# Side-chain replacements in a minibinder against a Verrucomicrobiota protein-tyrosine-phosphatase

Target sequence: MSATHKVLFVCTGNTCRSPMAEALFRDAVEDREEFEVASAGVAAYPGSPISGESAAILMERGIESGAFRSQPVTEELLDWATHVFAMTGGHLAALLAEWPEYEDKFYLMCEFVELPGRGIGADVPDPIGMGKRAYEQVAGTFDRAIPTLIALIDQTS

Starting binder, 84 residues: SAFLDALRDEVIARVRDEGDREAIREFMRAFREYLAATGEEASSPEEFIKLAFKFWKELLRSGEGRKYRLVLRLLTVEALEMAQ

Computed backbone of the complex, before any changes:
């Protein structure tokens, strides 16, 4: 039983947004063996733990994150991935600039979801330094986006 | 197909910018030419999403796909809603 859908979430440091997205997506597809999930950062150092604020949000949902360790985006990860979801247009631009040959794998996290008051294709806001409510807003954004991502992957596979 | 006409018209009705409306029409014309050339049909939201993304990825590889990213976004959101 090997996974056919290999999903990579990308932000800057791989400590706040993309680890939360990874954990929430993995939880949403936990009964589906065709999914593998990871996350990375365009400017990440390897081996950092998830931020305390992201960990707290995940703990409230019964999701442990103490084993998480950050990693940079690499050619190996991009070869592995079938779908890459970038948190913002800036992250997408960075991926395209460095890895243009992988362009057909790259999407925005919110590319195909309409968010109230923010439209379609909105950036996932950076919660760093903005307090718990900002992290809760990010989690709420993921709650709306993840079902759409699963549907897209299912329909394009 | 009647489905593609309905999808195009539904999205165009929600878009106010005439430049964006024309871009949607252009994509649908190009996509229909693609379907004709490959012998494919797209008569449902699921078939549209599958084939439109296949077409768009081929355009990306040839260097012509980036101009359609916004259009594909709008059409796909509507197709996903129709599939529910």
């Amino acid at each position: 039983m090997s996974a056919t859908h290999k999903v990579l979430f990308v932000c800057t440091g791989n400590t706040c947004r993309s680890p939360m997205a990874e954990a929430l997506f993995r939880d949403a597809v936990e009964d589906r063996e065709e999914f593998e999930v990871a996350s990375a950062g365009v400017a990440a150092y390897p081996g950092s733990p998830i931020s305390g604020e992201s960990a707290a949000i995940l703990m409230e949902r019964g999701i442990e994150s103490g084993a998480f360790r950050s990693q940079p985006v690499t050619e190996e990860l991009l070869d592995w991935a079938t779908h890459v979801f970038a948190m913002t247009g800036g992250h997408l631009a960075a991926l395209l600039a460095e890895w243009p040959e992988y362009e057909d794998k790259f999407y925005l996290m919110c590319e195909f979801v309409e968010l109230p008051g923010r439209g379609i294709g909105a950036d996932v806001p950076d919660p760093i330094g903005m307090g718990k409510r900002a992290y809760e807003q990010v989690a709420g954004t993921f709650d709306r986006a993840i079902p759409t991502l699963i549907a897209l992957i299912d329909q394009t596979s | 197909s009647a489905f593609l006409d309905a999808l195009r018209d539904e999205v165009i009705a929600r878009v106010r910018d005439e430049g964006d409306r024309e871009a949607i029409r252009e994509f649908m014309r190009a996509f229909r030419e693609y379907l004709a050339a490959t012998g494919e049909e797209a008569s449902s939201p699921e078939e549209f999403i599958k084939l439109a993304f296949k077409f768009w990825k081929e355009l990306l590889r040839s260097g012509e796909g980036r101009k359609y990213r916004l259009v594909l976004r709008l059409l796909t959101v509507e197709a996903l809603e129709m599939a529910q």

The site on the phosphatase includes a helix carrying Glu103 and Asp104, a strand from Phe106 to Leu108, and loop residues including Glu111, Phe112, Glu114 and Ile120. Another helix contributes Arg144, Thr148, Ala151, Leu152, Gln155 and Thr156. The binder meets this surface with helices 3 and 4.

Structures here are computed, not measured, and so is every verdict on whether binding rises, falls or holds. Each variant is built from and compared with the reference, the best design so far.

## 1. L80F

L80F comes out ahead in the prediction. Leu80, on binder helix 4, only grazes target Phe112, Thr148, Ala151 and Gln155, whereas Phe80 rests against Thr148 and Ala151. The larger ring probably fills space beside these small side chains. Helix 3 also adjusts: binder Lys50 replaces Ile49 against target Gln155, and binder Phe53 trades target Tyr107 and Thr156 for Ala151 and Gln155. This variant becomes the reference.

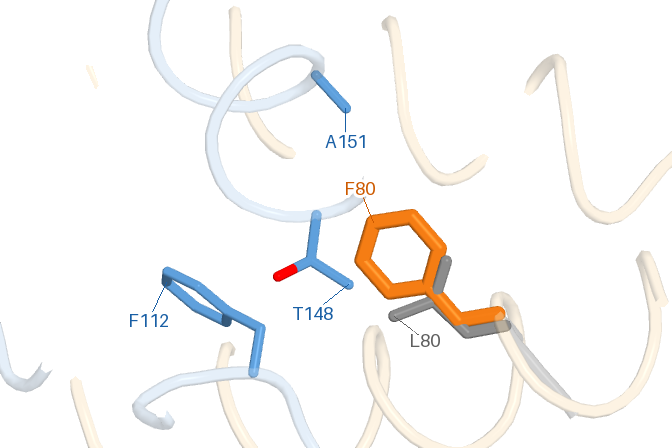
L80F near target Phe112, Thr148 and Ala151, with the old side chain gray, the new one orange and target residues blue. Each close-up shows one of several predicted models, with close polar atoms joined by dashes; the text follows the consensus of the predictions, so the two can differ.

## 2. W56I

With W56I, the design falls far behind in the prediction, and no reliable pose emerges. Trp56, on binder helix 3, hydrogen-bonds to target Tyr107. Isoleucine has neither the indole NH nor the broad ring, and either loss could matter.

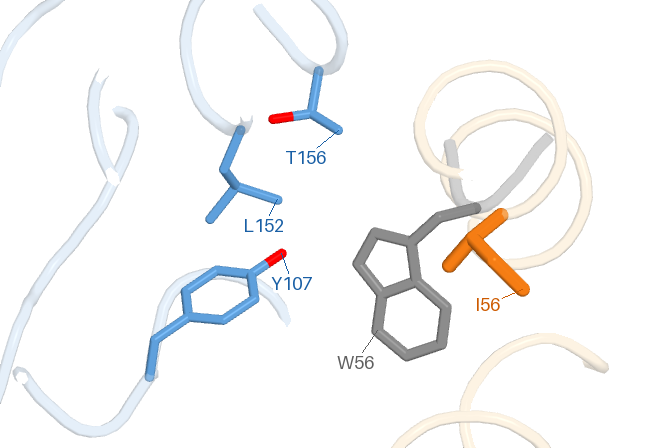
W56I on the reference pose, with target Tyr107, Leu152 and Thr156.

## 3. F53I

The prediction puts F53I behind. Phe53, on binder helix 3, lies against target Phe112, Ala151, Leu152 and Gln155. Ile53 keeps only Phe112 of these and adds Thr156. Binder Trp56 loses its hydrogen bond to target Tyr107, while binder Lys57 gains one. A smaller, branched side chain seems unable to span the patch as the ring does.

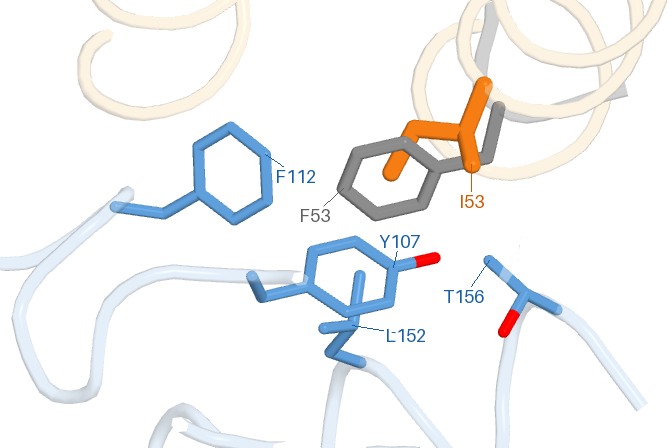
F53I with target Tyr107, Phe112, Leu152 and Thr156.

## 4. R16E+E26R

R16E+E26R moves ahead in the prediction. Binder position 16 sits in a loop and position 26 on helix 2, and neither touches the target consistently before or after. Contacts do not explain the gain, and neither replacement can be credited alone. Both join Phe80 in the reference.

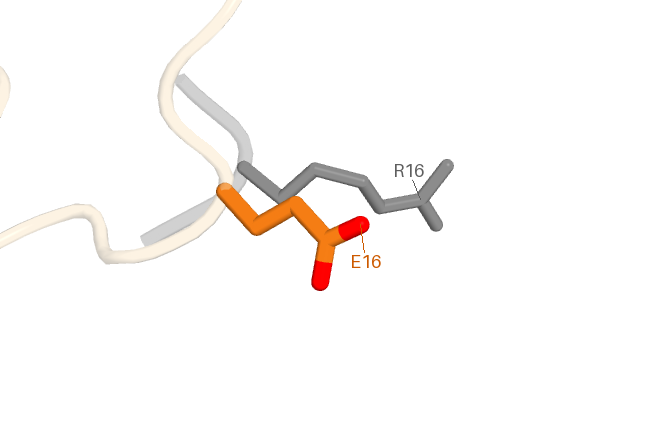
R16E, with no target residue close enough to draw.

## 5. K54A+R66Q

K54A+R66Q comes out behind in the prediction. Lys54, on binder helix 3, leans on target Gln155, which Ala54 hardly reaches. Arg66, on helix 4, forms a salt bridge with target Glu103, while neutral Gln66 only brushes it. The lost packing, the lost charge pair or both may be responsible.

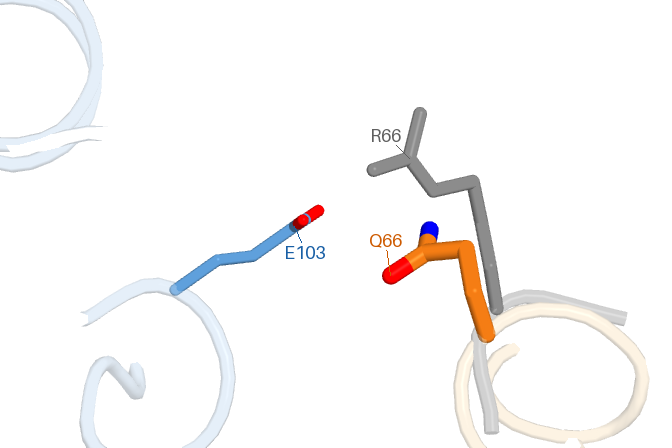
R66Q beside target Glu103.

## 6. T76L

T76L lands far behind in the prediction. Thr76, on binder helix 4, has only marginal contact with target Phe112. Leu76 does settle against that ring, but binder Leu72, one turn away, loses its own contact with it. The bulkier residue may displace a well-placed neighbour, so a new hydrophobic contact need not be a net gain.

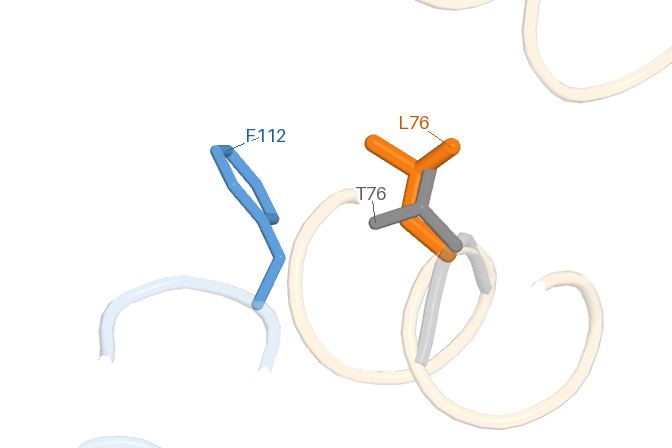
T76L beside target Phe112.

## 7. R66S+R69N

The pair R66S+R69N trails far behind in the prediction, with an uncertain pose. Both arginines belong to binder helix 4. Arg66 pairs with target Glu103, while Arg69 pairs with target Glu111 and hydrogen-bonds to the Phe106 backbone. Short, neutral serine and asparagine cannot form those salt bridges, though their separate costs are unknown.

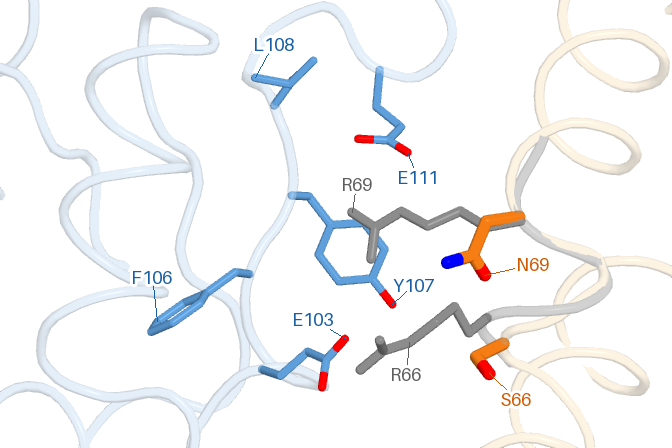
R66S+R69N on the reference pose, with target Glu103, Phe106, Tyr107, Leu108 and Glu111.

## 8. R69K

R69K comes out far behind in the prediction and cannot be placed dependably on the target. Lysine keeps the positive charge, so charge alone appears insufficient. Arginine's longer reach and branched guanidinium group probably let it engage target Glu111 and the Phe106 backbone together.

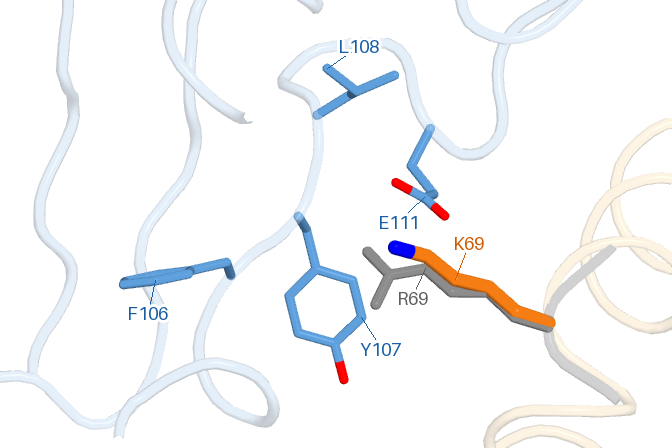
R69K on the reference pose, with target Phe106, Tyr107, Leu108 and Glu111.

## 9. F53L+F80M

For F53L+F80M, the prediction is far behind the reference and leaves the pose unsettled. The binder's two phenylalanines share target Phe112 and Ala151, with Phe53 also covering Leu152 and Gln155, and Phe80 covering Thr148. Leucine and methionine remain hydrophobic but lack flat, rigid faces. A preference for rings would fit variants 1 and 3, although this pair separates neither effect.

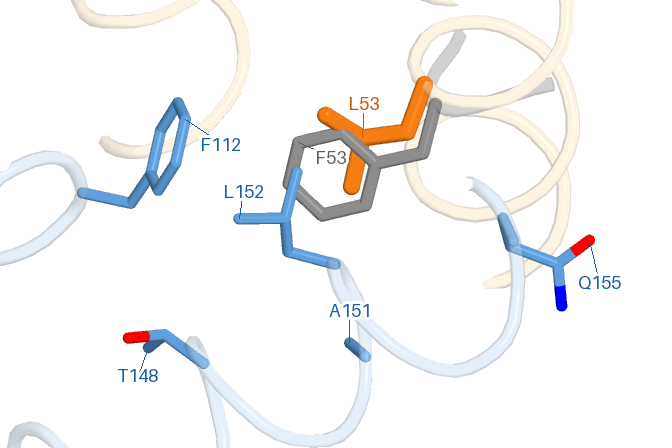
F53L on the reference pose, with target Phe112, Thr148, Ala151, Leu152 and Gln155.

## 10. L60V

L60V finishes behind in the prediction. Leu60, on binder helix 3, lightly touches target Asp104 and Tyr107, and Val60 sits more firmly against Asp104. These contacts do not account for the loss. Valine's branching next to the backbone suits helices less well, which may contribute.

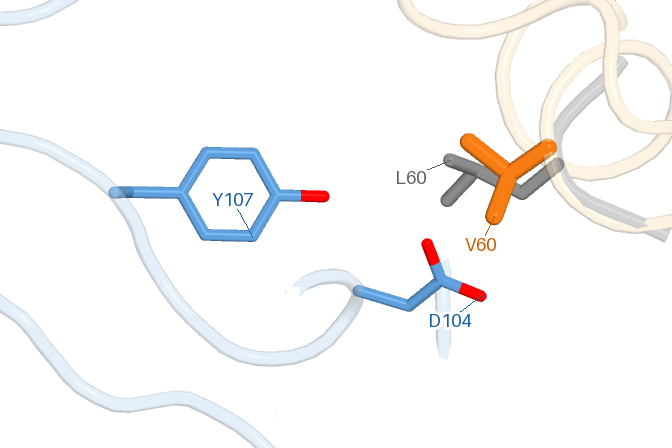
L60V with target Asp104 and Tyr107.

## 11. R69E

The prediction leaves R69E far behind, without a trustworthy pose. Glutamate at binder position 69 cannot donate arginine's hydrogen bond to the target Phe106 backbone, and it would face target Glu111 with a like charge. Since lysine also fares badly, the missing guanidinium group may matter as much as any repulsion.

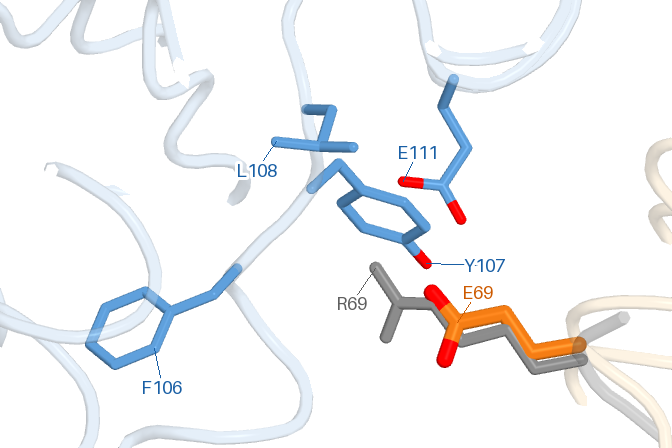
R69E on the reference pose, with target Phe106, Tyr107, Leu108 and Glu111.

## 12. K50Q+L72I

K50Q+L72I drops far behind in the prediction. On binder helix 3, Gln50 keeps little of Lys50's contact with target Gln155. On helix 4, Ile72 still meets target Phe112, as Leu72 does. Binder Phe53 slips from target Ala151 and Gln155 back to Tyr107 and Thr156, and binder Trp56 loses its hydrogen bond to Tyr107. Helix 3 appears to sit differently, and either replacement could be the cause.

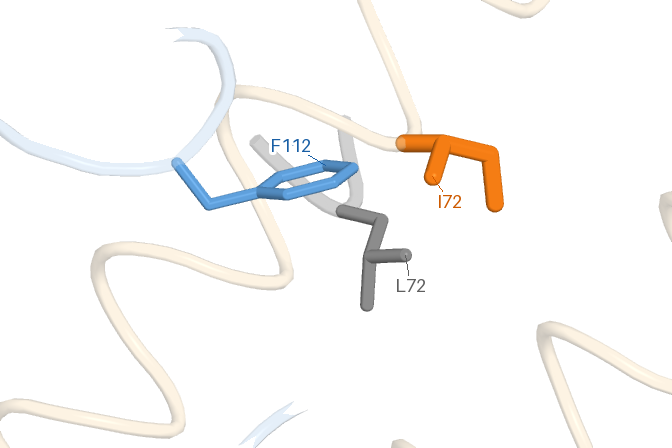
L72I beside target Phe112.

## 13. T76E+F80I

T76E+F80I ends far behind in the prediction, with no convincing placement. Replacing binder Thr76 with glutamate would put a charge beside the nonpolar ring of target Phe112. Ile80 removes the binder ring that covers target Phe112, Thr148 and Ala151. Each plausibly weakens the same hydrophobic patch.

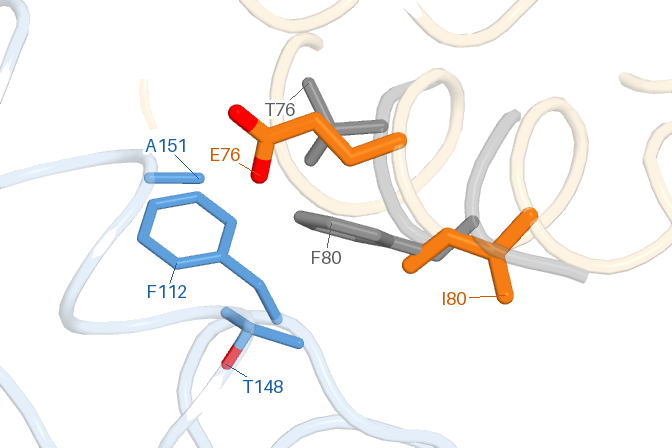
T76E+F80I on the reference pose, with target Phe112, Thr148 and Ala151.

## 14. K57R+L74R

With K57R+L74R, the design comes out far behind in the prediction, and its pose is in doubt. Lys57, on binder helix 3, lies along target Thr156 and hydrogen-bonds to the Ser157 backbone, where a broader arginine tip may fit poorly. Leu74, on helix 4, only skims target Ile120, so a charge there might instead disturb the binder's own packing. The two possibilities remain unresolved.

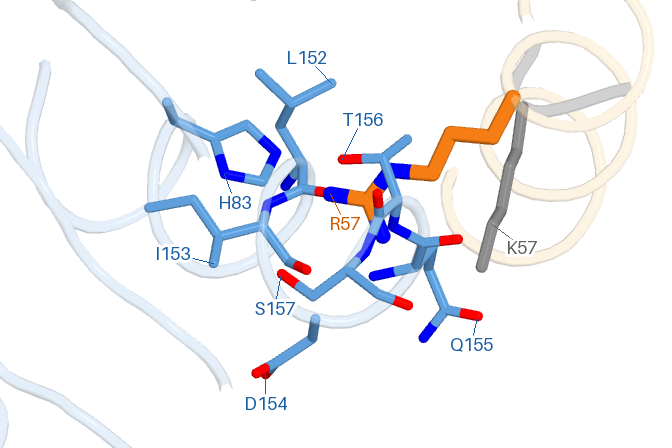
K57R on the reference pose, with target His83 and the stretch from Leu152 to Ser157.

## 15. L60F+E81L

The prediction places L60F+E81L far behind and finds no dependable pose. Phenylalanine could crowd the spot where binder Leu60 brushes target Asp104 and Tyr107. Glu81, on binder helix 4, lies near the like charge of target Glu114. Leucine removes that potential repulsion, but any benefit is not evident in this pair.

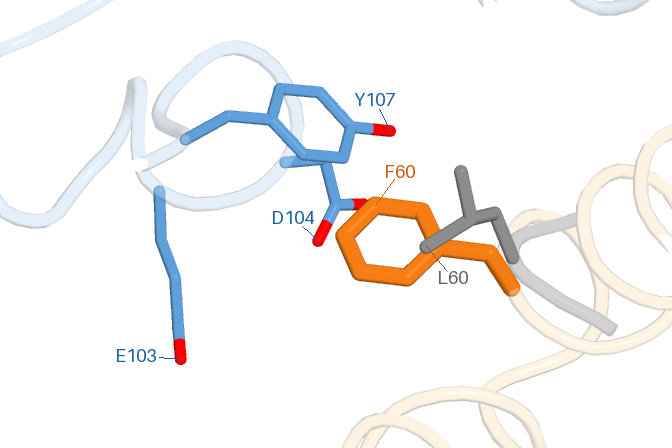
L60F on the reference pose, with target Glu103, Asp104 and Tyr107.

## 16. L72E+E81A

L72E+E81A is far behind in the prediction, again with an unreliable pose. Glutamate replaces binder Leu72, which rests on target Phe112, and burying a charge there is likely costly. Ala81 removes the binder's acid near target Glu114, but also any chance of pairing with nearby target Arg144. Neither effect is isolated.

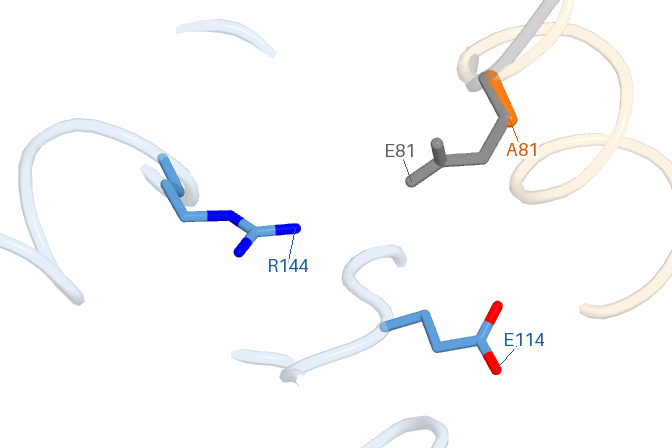
E81A on the reference pose, with target Glu114 and Arg144.

## 17. V71A

V71A comes out ahead in the prediction. Neither valine nor alanine at this position on binder helix 4 makes lasting contact with the target, so contacts offer no explanation. Alanine favors helices and may steady the one carrying Arg69, Leu72 and Phe80. The replacement is kept.

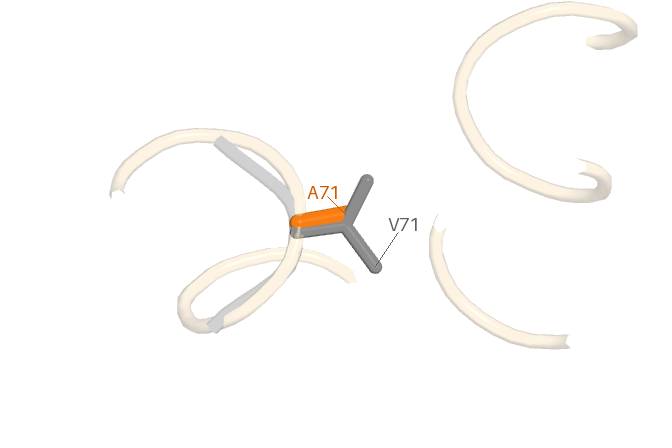
V71A, with no target residue close enough to draw.

## The resulting design

The best design combines R16E+E26R+V71A+L80F. It is far ahead of the starting binder in the prediction, and its interface is modelled with confidence.

Final sequence: SAFLDALRDEVIARVEDEGDREAIRRFMRAFREYLAATGEEASSPEEFIKLAFKFWKELLRSGEGRKYRLALRLLTVEAFEMAQ

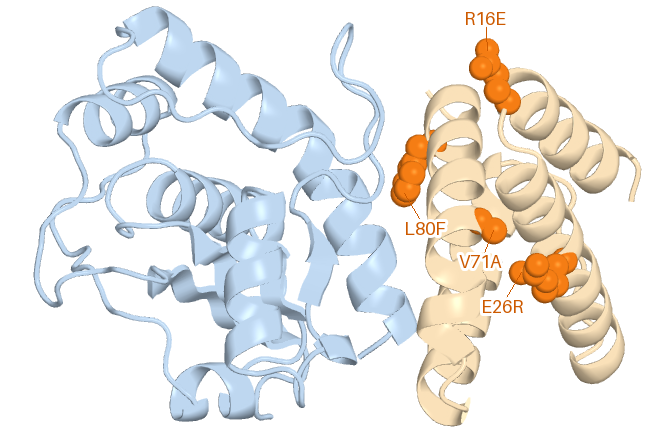
The final complex, with the target pale blue, the binder pale orange and side chains that differ from the start as orange spheres.

## What this target wants from a binder

The predictions favor a hydrophobic center with aromatic rings at binder positions 53 and 80. Together these cover target Phe112, Thr148, Ala151, Leu152 and Gln155. Binder Leu72 and Val77 also surround target Phe112, while position 76 does better as threonine than as bulkier leucine. Binder Trp56 supplies both a broad surface and a hydrogen bond to target Tyr107.

Around this center, the favored design sets binder arginines against target acids: Arg66 with Glu103, and Arg69 and Arg73 with Glu111. Position 69, which also bonds to the target Phe106 backbone, appears to need arginine specifically. Binder Lys50 and Lys57 line the target's Gln155 to Ser157 edge, and binder Leu60 meets target Asp104. Binder Glu81 forms a salt bridge with target Arg144 in the final model, so its earlier proximity to target Glu114 is a weak reason to remove it.

The predictions argue against trading the interface rings for aliphatic side chains, replacing Arg69 even with lysine, or shortening Leu60 to valine. Acids at binder positions 72 and 76 also look unfavorable, though they appear only in paired replacements. Positions away from the interface are worth exploring, since changes there can improve predicted binding without touching the target.